The target was a DUF3168 domain-containing protein from Paracoccaceae.

Target sequence: MSHRRAGIRAVMRAALAAAPRFASFKEVTLWQAKVDAGTLPIYGVATPSETKDHDAQNSAERVITVIVAIKRRGLDELEDLLDDDSDAVEALVLSALRGAGIEAQLDRTDVTIEGAADRRVGTLTQTFRAFVQTDEPLSPQET

Starting minibinder sequence: GLEEEERRAKRDFDEAFEVFRAALFASEAVQDRIAALPPGERAELEKLAVRLWAEVQKRSREKNQALFRLMRVRRRLQ

This is the structural model for those sequences.
Amino acid sequence: MSHRRAGIRAVMRAALAAAPRFASFKEVTLWQAKVDAGTLPIYGVATPSETKDHDAQNSAERVITVIVAIKRRGLDELEDLLDDDSDAVEALVLSALRGAGIEAQLDRTDVTIEGAADRRVGTLTQTFRAFVQTDEPLSPQET
Amino acid sequence: GLEEEERRAKRDFDEAFEVFRAALFASEAVQDRIAALPPGERAELEKLAVRLWAEVQKRSREKNQALFRLMRVRRRLQ
Repeated sequence: MSHRRAGIRAVMRAALAAAPRFASFKEVTLWQAKVDAGTLPIYGVATPSETKDHDAQNSAERVITVIVAIKRRGLDELEDLLDDDSDAVEALVLSALRGAGIEAQLDRTDVTIEGAADRRVGTLTQTFRAFVQTDEPLSPQET
Repeated sequence: GLEEEERRAKRDFDEAFEVFRAALFASEAVQDRIAALPPGERAELEKLAVRLWAEVQKRSREKNQALFRLMRVRRRLQ
């Protein structure tokens, strides 16, 4: 069984890879410095952190930060395309995580557009929080 | 009281989130620069990229800690 964060990434990758909207995209690893992004469009997922908090004696709540990023070339339509991408990513991610029993919500959508007017590059970055509750072992004194 | 605590916790979370966003965008910018370089010329920026990703992880943890504080106050208001 994979780690819970690896499981989250795998569920998200599978959902994005299966979606017709993203079929021509190349998947990349967001945190690796040697990612070759020479061919756009691309997407990537990451889970950079997990923070544990105890909300009861025998359970813990964990918040996992989840990031999806998309990069595309485009012209005048680029911002509208990235807006549509953001709606699709949100729906796919939340549905896929819910199907895996993971509560999640979108925290932030950011769009940046750079470059010359005839060859613009846009980046969509979406940050989600995922919630996982785990049981803590009970000792006989705690029951 | 609790309503002022909630406003303060919300502000702290929003500020921590913005610090996390800044770290994330700095990391993304360096990744973009590396992708534009020939593979043999990437070494110095790759070292920076490792440090910036670690900063993303740190700031992400800090915003989650602020989130937990906010969630605790909000549960007390319910």

Every structure and binding outcome described here was predicted by computation, not measured.

## Design 1: F68R

Per the model, binding after F68R moved sharply downward relative to the starting design. Phe68, on the binder's second helix, had rested against a strand surface formed by the target's Thr51, Asp53, Glu61, Arg62 and Val63. With arginine there, the model could not place the binder reliably. Although the patch includes acidic residues, it probably suited a flat, nonpolar ring better than a flexible, charged chain. The starting design remained the incumbent.

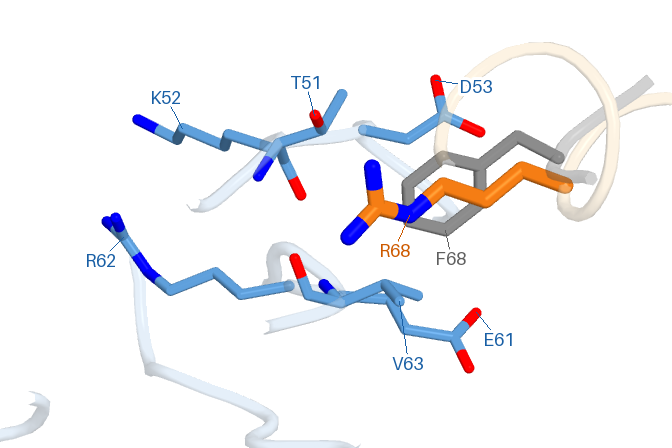
F68R, overlaid on the earlier pose, near target Thr51, Asp53, Glu61 and Val63, with the old side chain in gray, the new one in orange and target residues in blue. Throughout, dashed lines are the polar contacts of just the one model drawn; some don't hold up in repeat predictions, and the text doesn't count them.

## Design 2: F17Y

Relative to the incumbent, F17Y made the minibinder a better predicted binder of the target. Phe17, on the first helix, had lain against the target's Asp107, Arg108 and Thr127. Tyrosine stayed against Asp107 and Arg108 and added a hydrogen bond to Asp107, while the contact with Thr127 lapsed, as did one between binder Phe20 and target Ile67. The gain plausibly came from keeping the ring while offering a hydroxyl to the nearby carboxylate. F17Y was carried forward.

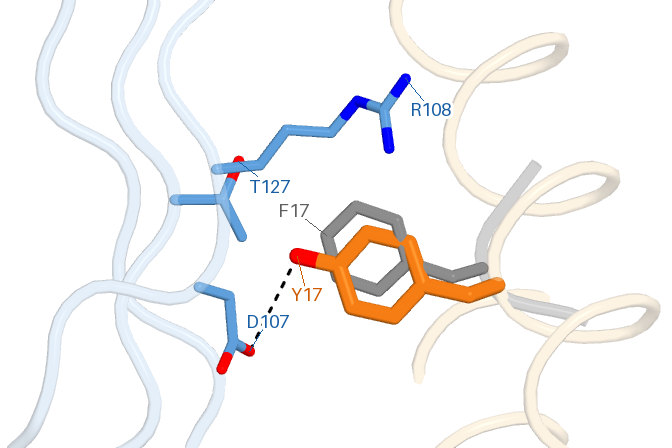
F17Y beside target Asp107, Arg108 and Thr127.

## Design 3: S60V and K63Y

What S60V and K63Y did together was greatly reduce predicted binding. On the second helix, Ser60 had formed hydrogen bonds with the target's Ser49 and Thr65, and Lys63 had formed one with Thr65. The variant had no dependable bound arrangement. Valine cannot hydrogen-bond through its side chain, and tyrosine is bulkier and less flexible than lysine, so either could have disrupted this polar cluster. Neither swap was kept.

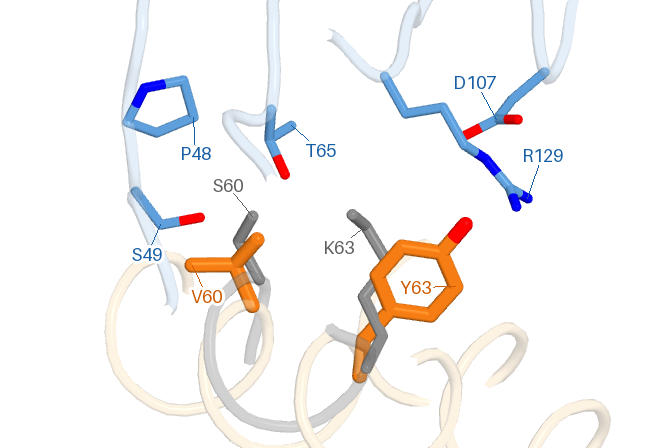
S60V and K63Y, overlaid on the earlier pose, near target Ser49, Thr65, Asp107 and Arg129.

## Design 4: E18R and D32E

The form carrying E18R and D32E was predicted to grip the target far less tightly than the incumbent. Glu18, on the first helix, had made a salt bridge with target Arg108, whereas Arg18 found no lasting partner. Further along that helix, Glu32 behaved much as Asp32 had, pairing with target Lys71 while lying near the like-charged Glu114. Binder Ser60 gained a contact with target Thr65, and binder Gln57 lost a hydrogen bond to the backbone of target Pro48. The charge reversal opposite Arg108 was the likelier cause, though the pairing did not isolate it. The incumbent was unchanged.

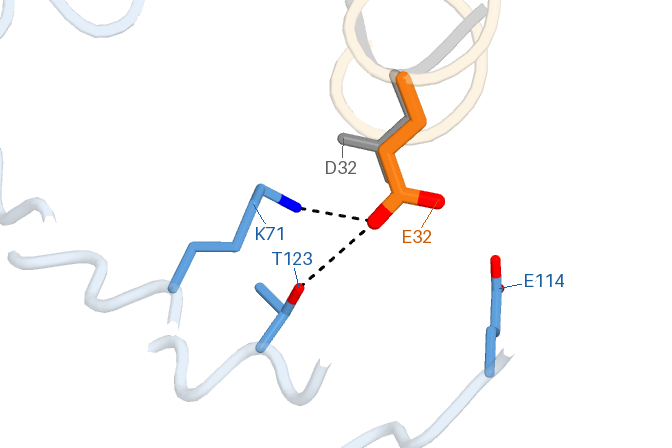
D32E beside target Lys71, Glu114 and Thr123.

## Design 5: I34F and S60R

With I34F and S60R, modelled binding fell far below that of the incumbent. Ile34, on the first helix, had touched Ala33 in a target loop, and Ser60 had hydrogen-bonded to the target's Ser49 and Thr65. No trustworthy complex emerged for the variant. Both swaps added bulk, and a long arginine may have been hard to fit where a small serine had reached its partners, but phenylalanine could also have contributed. Both were discarded.

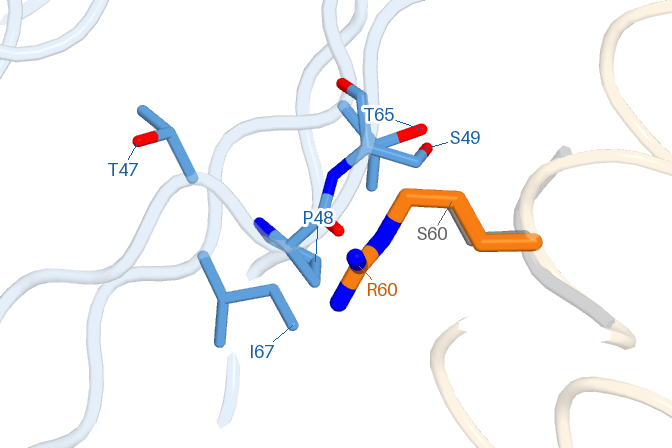
S60R, overlaid on the earlier pose, near target Pro48, Ser49, Thr65 and Ile67.

## Design 6: F68K

Compared with the incumbent, F68K made for a much poorer binder in the prediction. The phenylalanine's contacts with the target's Thr51, Asp53, Glu61, Arg62 and Val63 gave way to an uncertain placement of the whole binder. As with arginine, the prospect of pairing with nearby acids apparently did not make up for losing the ring's broad packing surface. Phe68 was retained.

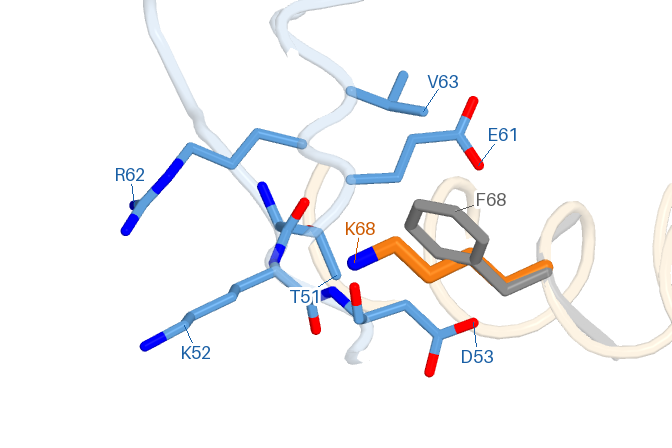
F68K, overlaid on the earlier pose, near target Thr51, Asp53, Glu61, Arg62 and Val63.

## Design 7: E18H

The effect of E18H was to cut predicted binding substantially. Glu18's salt bridge with target Arg108 disappeared, and histidine made no persistent contact in its place. Because this swap came alone, it showed that position 18 mattered in its own right. Histidine is mostly uncharged at neutral pH, which suggested that removing the acid was costly even without introducing a repelling charge. Glu18 stayed.

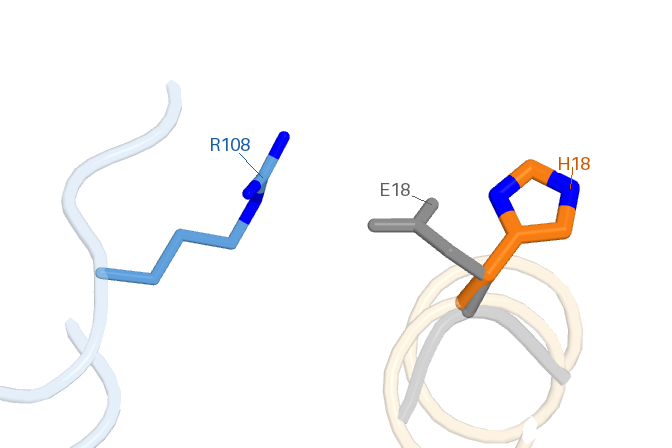
E18H beside target Arg108.

## Design 8: S60D and L67Y

The S60D and L67Y form was expected to hold the target more tightly than the incumbent. Asp60 kept serine's hydrogen bonds to the target's Ser49 and Thr65, added one to the Ser49 backbone and fitted closely against both residues. Two turns along the second helix, Tyr67 preserved leucine's contacts with the target's Val63 and Arg129 and extended to Phe131. Elsewhere, binder Leu24 and Glu28 came against target Trp31, while binder Phe20 lost touch with target Thr65 and binder Gln31 with target Ala33.

A short carboxylate is well suited to accepting hydrogen bonds from hydroxyl and backbone groups, and a ring can cover more of a strand surface than leucine. Either might explain the improvement, and both swaps entered the incumbent.

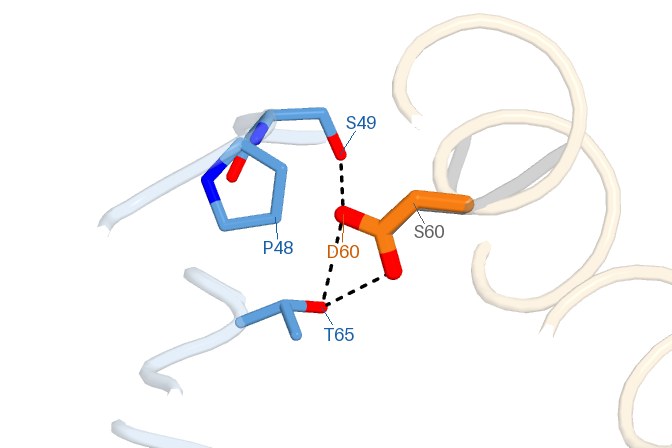
S60D beside target Pro48, Ser49 and Thr65.

## Design 9: Y17L

According to the model, Y17L moved binding downward from the incumbent's level. Tyr17 had both leaned on and hydrogen-bonded to target Asp107, which leucine only grazed. Binder Leu24 and Glu28 also lost target Trp31, and binder Phe68 lost target Arg62, although binder Arg21 and Gln31 gained contacts with the target's Asp110 and Ala33, respectively. Leucine probably lacked both the reach and the hydroxyl that served this site. Tyr17 was kept.

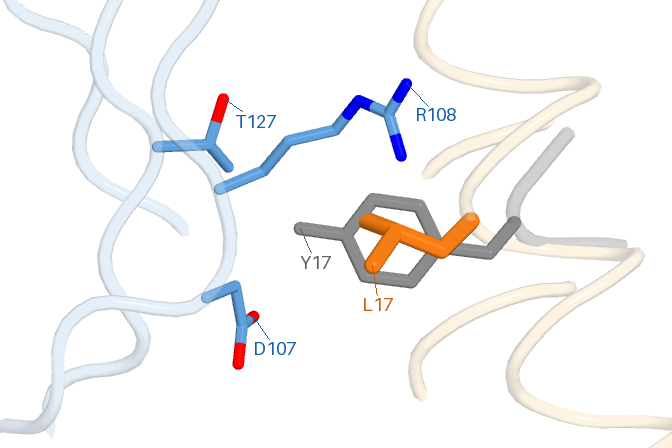
Y17L beside target Asp107, Arg108 and Thr127.

## Design 10: F68K

Applied to the incumbent that now held Asp60 and Tyr67, F68K again yielded a far weaker predicted binder. Phe68 had still covered the target's Thr51, Asp53, Glu61, Arg62 and Val63, and the lysine variant again could not be positioned with confidence. The neighboring Tyr67 evidently could not stand in for the missing ring. The swap was not adopted.

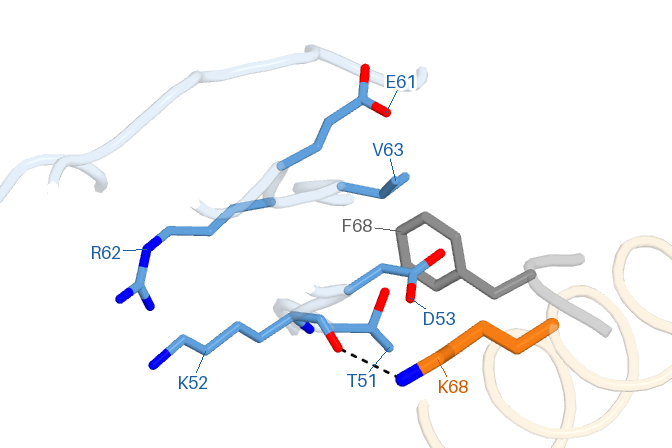
F68K beside target Thr51, Asp53, Glu61, Arg62 and Val63.

## Design 11: I34W, D60K and K63T

What I34W, D60K and K63T did, taken together, was lower predicted binding steeply. Ile34 had no consistent target contact in the incumbent, but Asp60 had been hydrogen-bonded to the target's Ser49 and Thr65, and Lys63 to Thr65. The model settled on no reliable complex. Lysine at position 60 replaced a short hydrogen-bond acceptor with a long donor of opposite charge, making it a reasonable suspect, although the shorter Thr63 or bulkier Trp34 may have shared responsibility. None was carried forward.

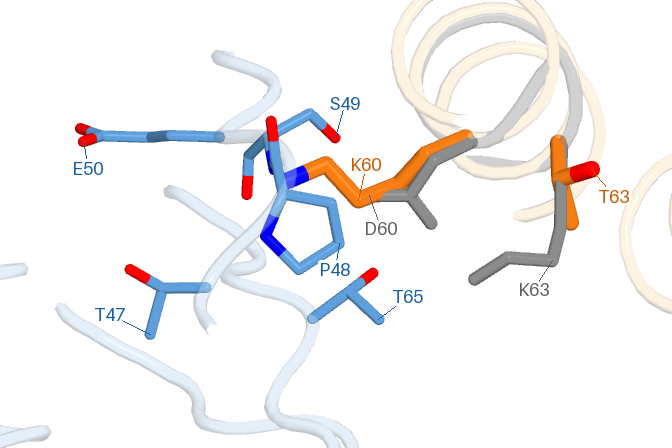
D60K and K63T, overlaid on the earlier pose, near target Pro48, Ser49, Glu50 and Thr65.

## Design 12: E18D, N64L and R75K

The version bearing E18D, N64L and R75K gripped the target much less tightly in the model. Asp18 preserved the salt bridge with target Arg108. On the second helix, Leu64 kept asparagine's contacts with the target's Thr51 and Val63 and reached Glu50 and Arg129, but gave up the hydrogen bond to Thr65. Arg75 had paired with target Asp53, whereas Lys75 engaged nothing consistently. The binder also lost contacts with the target's Trp31 and Arg62, while gaining a hydrogen bond to its Ala33 backbone. The lost polar interactions may have outweighed leucine's wider packing, but no single swap could be blamed. The incumbent stood.

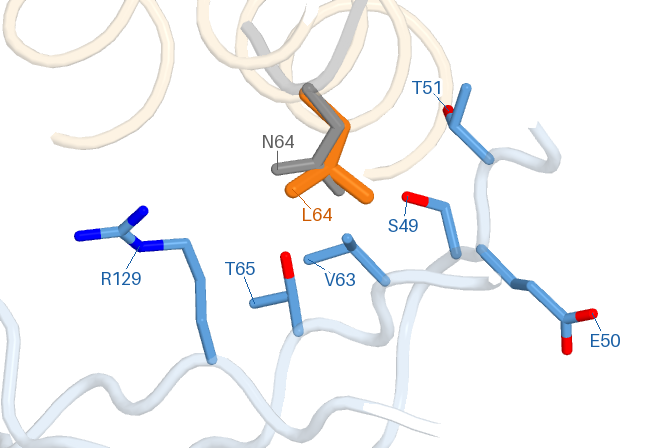
N64L beside target Glu50, Thr51, Val63, Thr65 and Arg129.

## Design 13: F20L and R72D

After F20L and R72D, computed binding dropped far beneath the incumbent's. Phe20, on the first helix, had sat against target Thr127, and Arg72, on the second, had formed a salt bridge with target Asp53. The variant's position on the target was left uncertain. R72D would set one acid opposite another, and F20L would shrink a packing side chain, so both offered plausible explanations. Neither was retained.

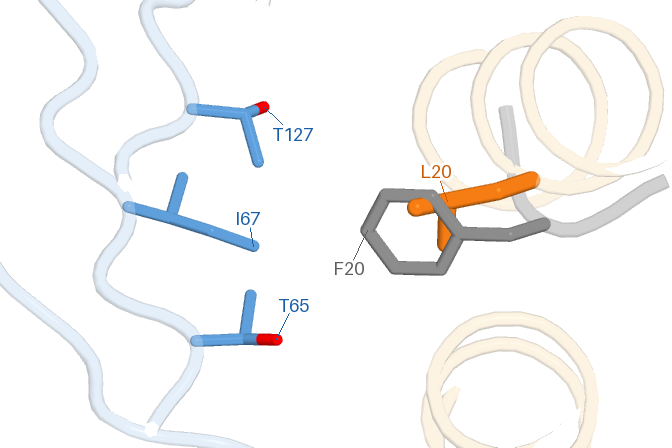
F20L beside target Thr65, Ile67 and Thr127.

## Design 14: D60N

Relative to the incumbent, D60N produced a far poorer predicted binder. Asp60 had nestled against the target's Ser49 and Thr65, hydrogen-bonding to both and to the Ser49 backbone, yet the similarly sized asparagine gave no credible bound structure. Exchanging an accepting oxygen for a donating amide nitrogen may have mismatched this network. A negative charge was not strictly required, since serine had been tolerated earlier, and the contacts did not fully explain so large a loss. Asp60 remained.

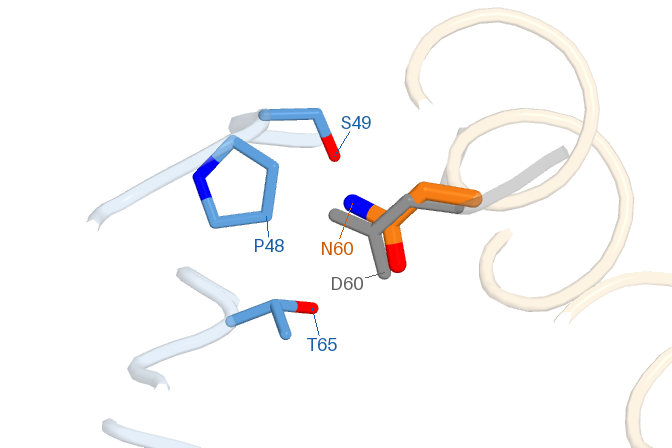
D60N, overlaid on the earlier pose, near target Pro48, Ser49 and Thr65.

## Design 15: R21W, E28L and Q65R

The joint effect of R21W, E28L and Q65R was to boost predicted binding. Arg21, on the first helix, had made a salt bridge with target Asp110 but lay against the like-charged Arg108. Trp21 spread across the target's Arg108, Asp110, Thr125 and Thr127. Leu28 replaced glutamate's hydrogen bond to target Thr125 with a nonpolar contact, and neither it nor binder Leu24 touched target Trp31 any longer. On the second helix, Arg65 only brushed target Thr51, as glutamine had. Binder Tyr17 gained a hydrogen bond to target Thr127.

Broader coverage of the strands and relief of charge repulsion made tryptophan an appealing explanation, but its contribution was not isolated. All three swaps joined the incumbent.

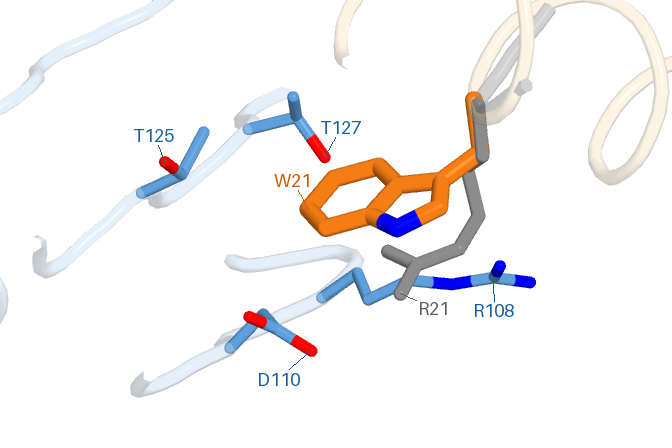
R21W beside target Arg108, Asp110, Thr125 and Thr127.

## Design 16: Y17Q

The Y17Q form was predicted to hold the target less tightly than the incumbent. Tyr17 had hydrogen-bonded to the target's Asp107 and Thr127 while lying against Asp107 and Arg108. Glutamine sustained none of these contacts, and binder Trp21 lost touch with the target's Asp110 and Thr125. Polarity alone thus seemed insufficient, and the ring may have both positioned the hydroxyl and supported the neighboring tryptophan. Tyr17 was again kept.

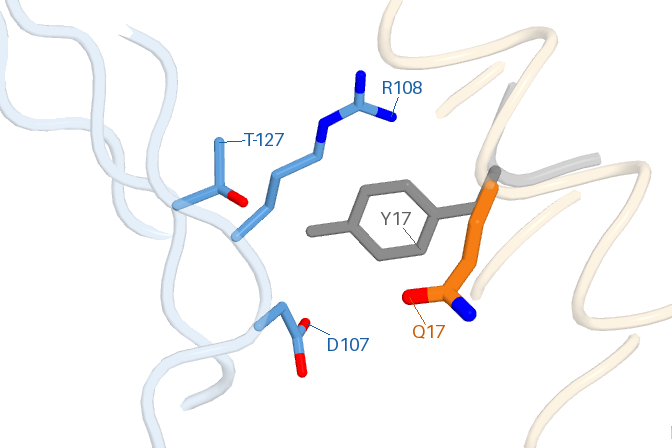
Y17Q beside target Asp107, Arg108 and Thr127.

## Design 17: Y17F, D32P and K63R

Per the model, binding after Y17F, D32P and K63R moved far downward relative to the incumbent. Phe17 lay against the target's Asp107, Arg108 and Thr127 without tyrosine's hydrogen bonds. Pro32 gave up the salt bridge with target Lys71 and only skimmed target Val35. Arg63 kept the hydrogen bond to target Thr65 and paired with target Asp107, but approached the target's positively charged Arg129.

Elsewhere, contacts with the target's Thr112 and Leu30 appeared, while binder Phe20, Asp60 and Phe68 lost interactions with the target's Thr127, Ser49 backbone and Arg62, respectively. The reversal of F17Y probably contributed, and proline may have distorted the first helix, but the effects could not be separated. The swaps were dropped.

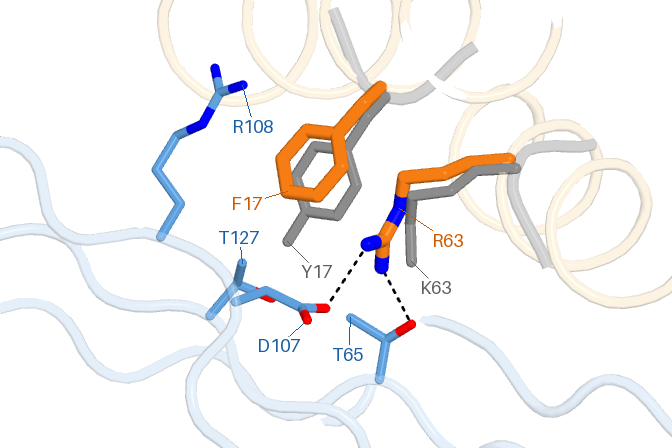
Y17F and K63R beside target Thr65, Asp107, Arg108 and Thr127.

## Overall result

The best design was design 15, which carried F17Y, R21W, E28L, S60D, Q65R and L67Y. It was predicted to bind far better than the starting design, with a confidently modelled interface.

Final sequence: GLEEEERRAKRDFDEAYEVFWAALFASLAVQDRIAALPPGERAELEKLAVRLWAEVQKRDREKNRAYFRLMRVRRRLQ

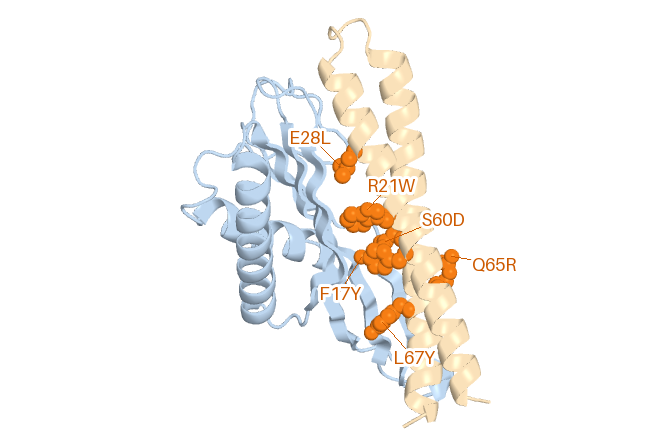
The final complex, with the target in pale blue, the binder in pale orange and side chains that differ from the start as orange spheres.

## What the target favored

The predictions favored aromatic side chains laid across the target's strands, supported by closely matched polar groups. Single swaps gave the firmest evidence: tyrosine at binder position 17 beside target Asp107, glutamate at 18 opposite target Arg108, aspartate rather than asparagine at 60 beside the target's Ser49 and Thr65, and phenylalanine at 68 over the patch around the target's Thr51 and Val63.

Trp21, Leu28 and Tyr67 were favored only as parts of combined swaps, and the accompanying Arg65 had little contact with the target. The final model also retained packing by binder Phe20, Leu24, Phe25 and Trp53, hydrogen bonds from binder Lys63 and Asn64 to target Thr65, and salt bridges from binder Asp32 and Arg72 to the target's Lys71 and Asp53, respectively. None of these was tested alone.

The predictions argued against lysine or arginine at binder position 68, leucine or glutamine at 17, and loss of the acid at 18. Less directly, they disfavored valine or long basic residues at 60, proline at 32 and an acid at 72.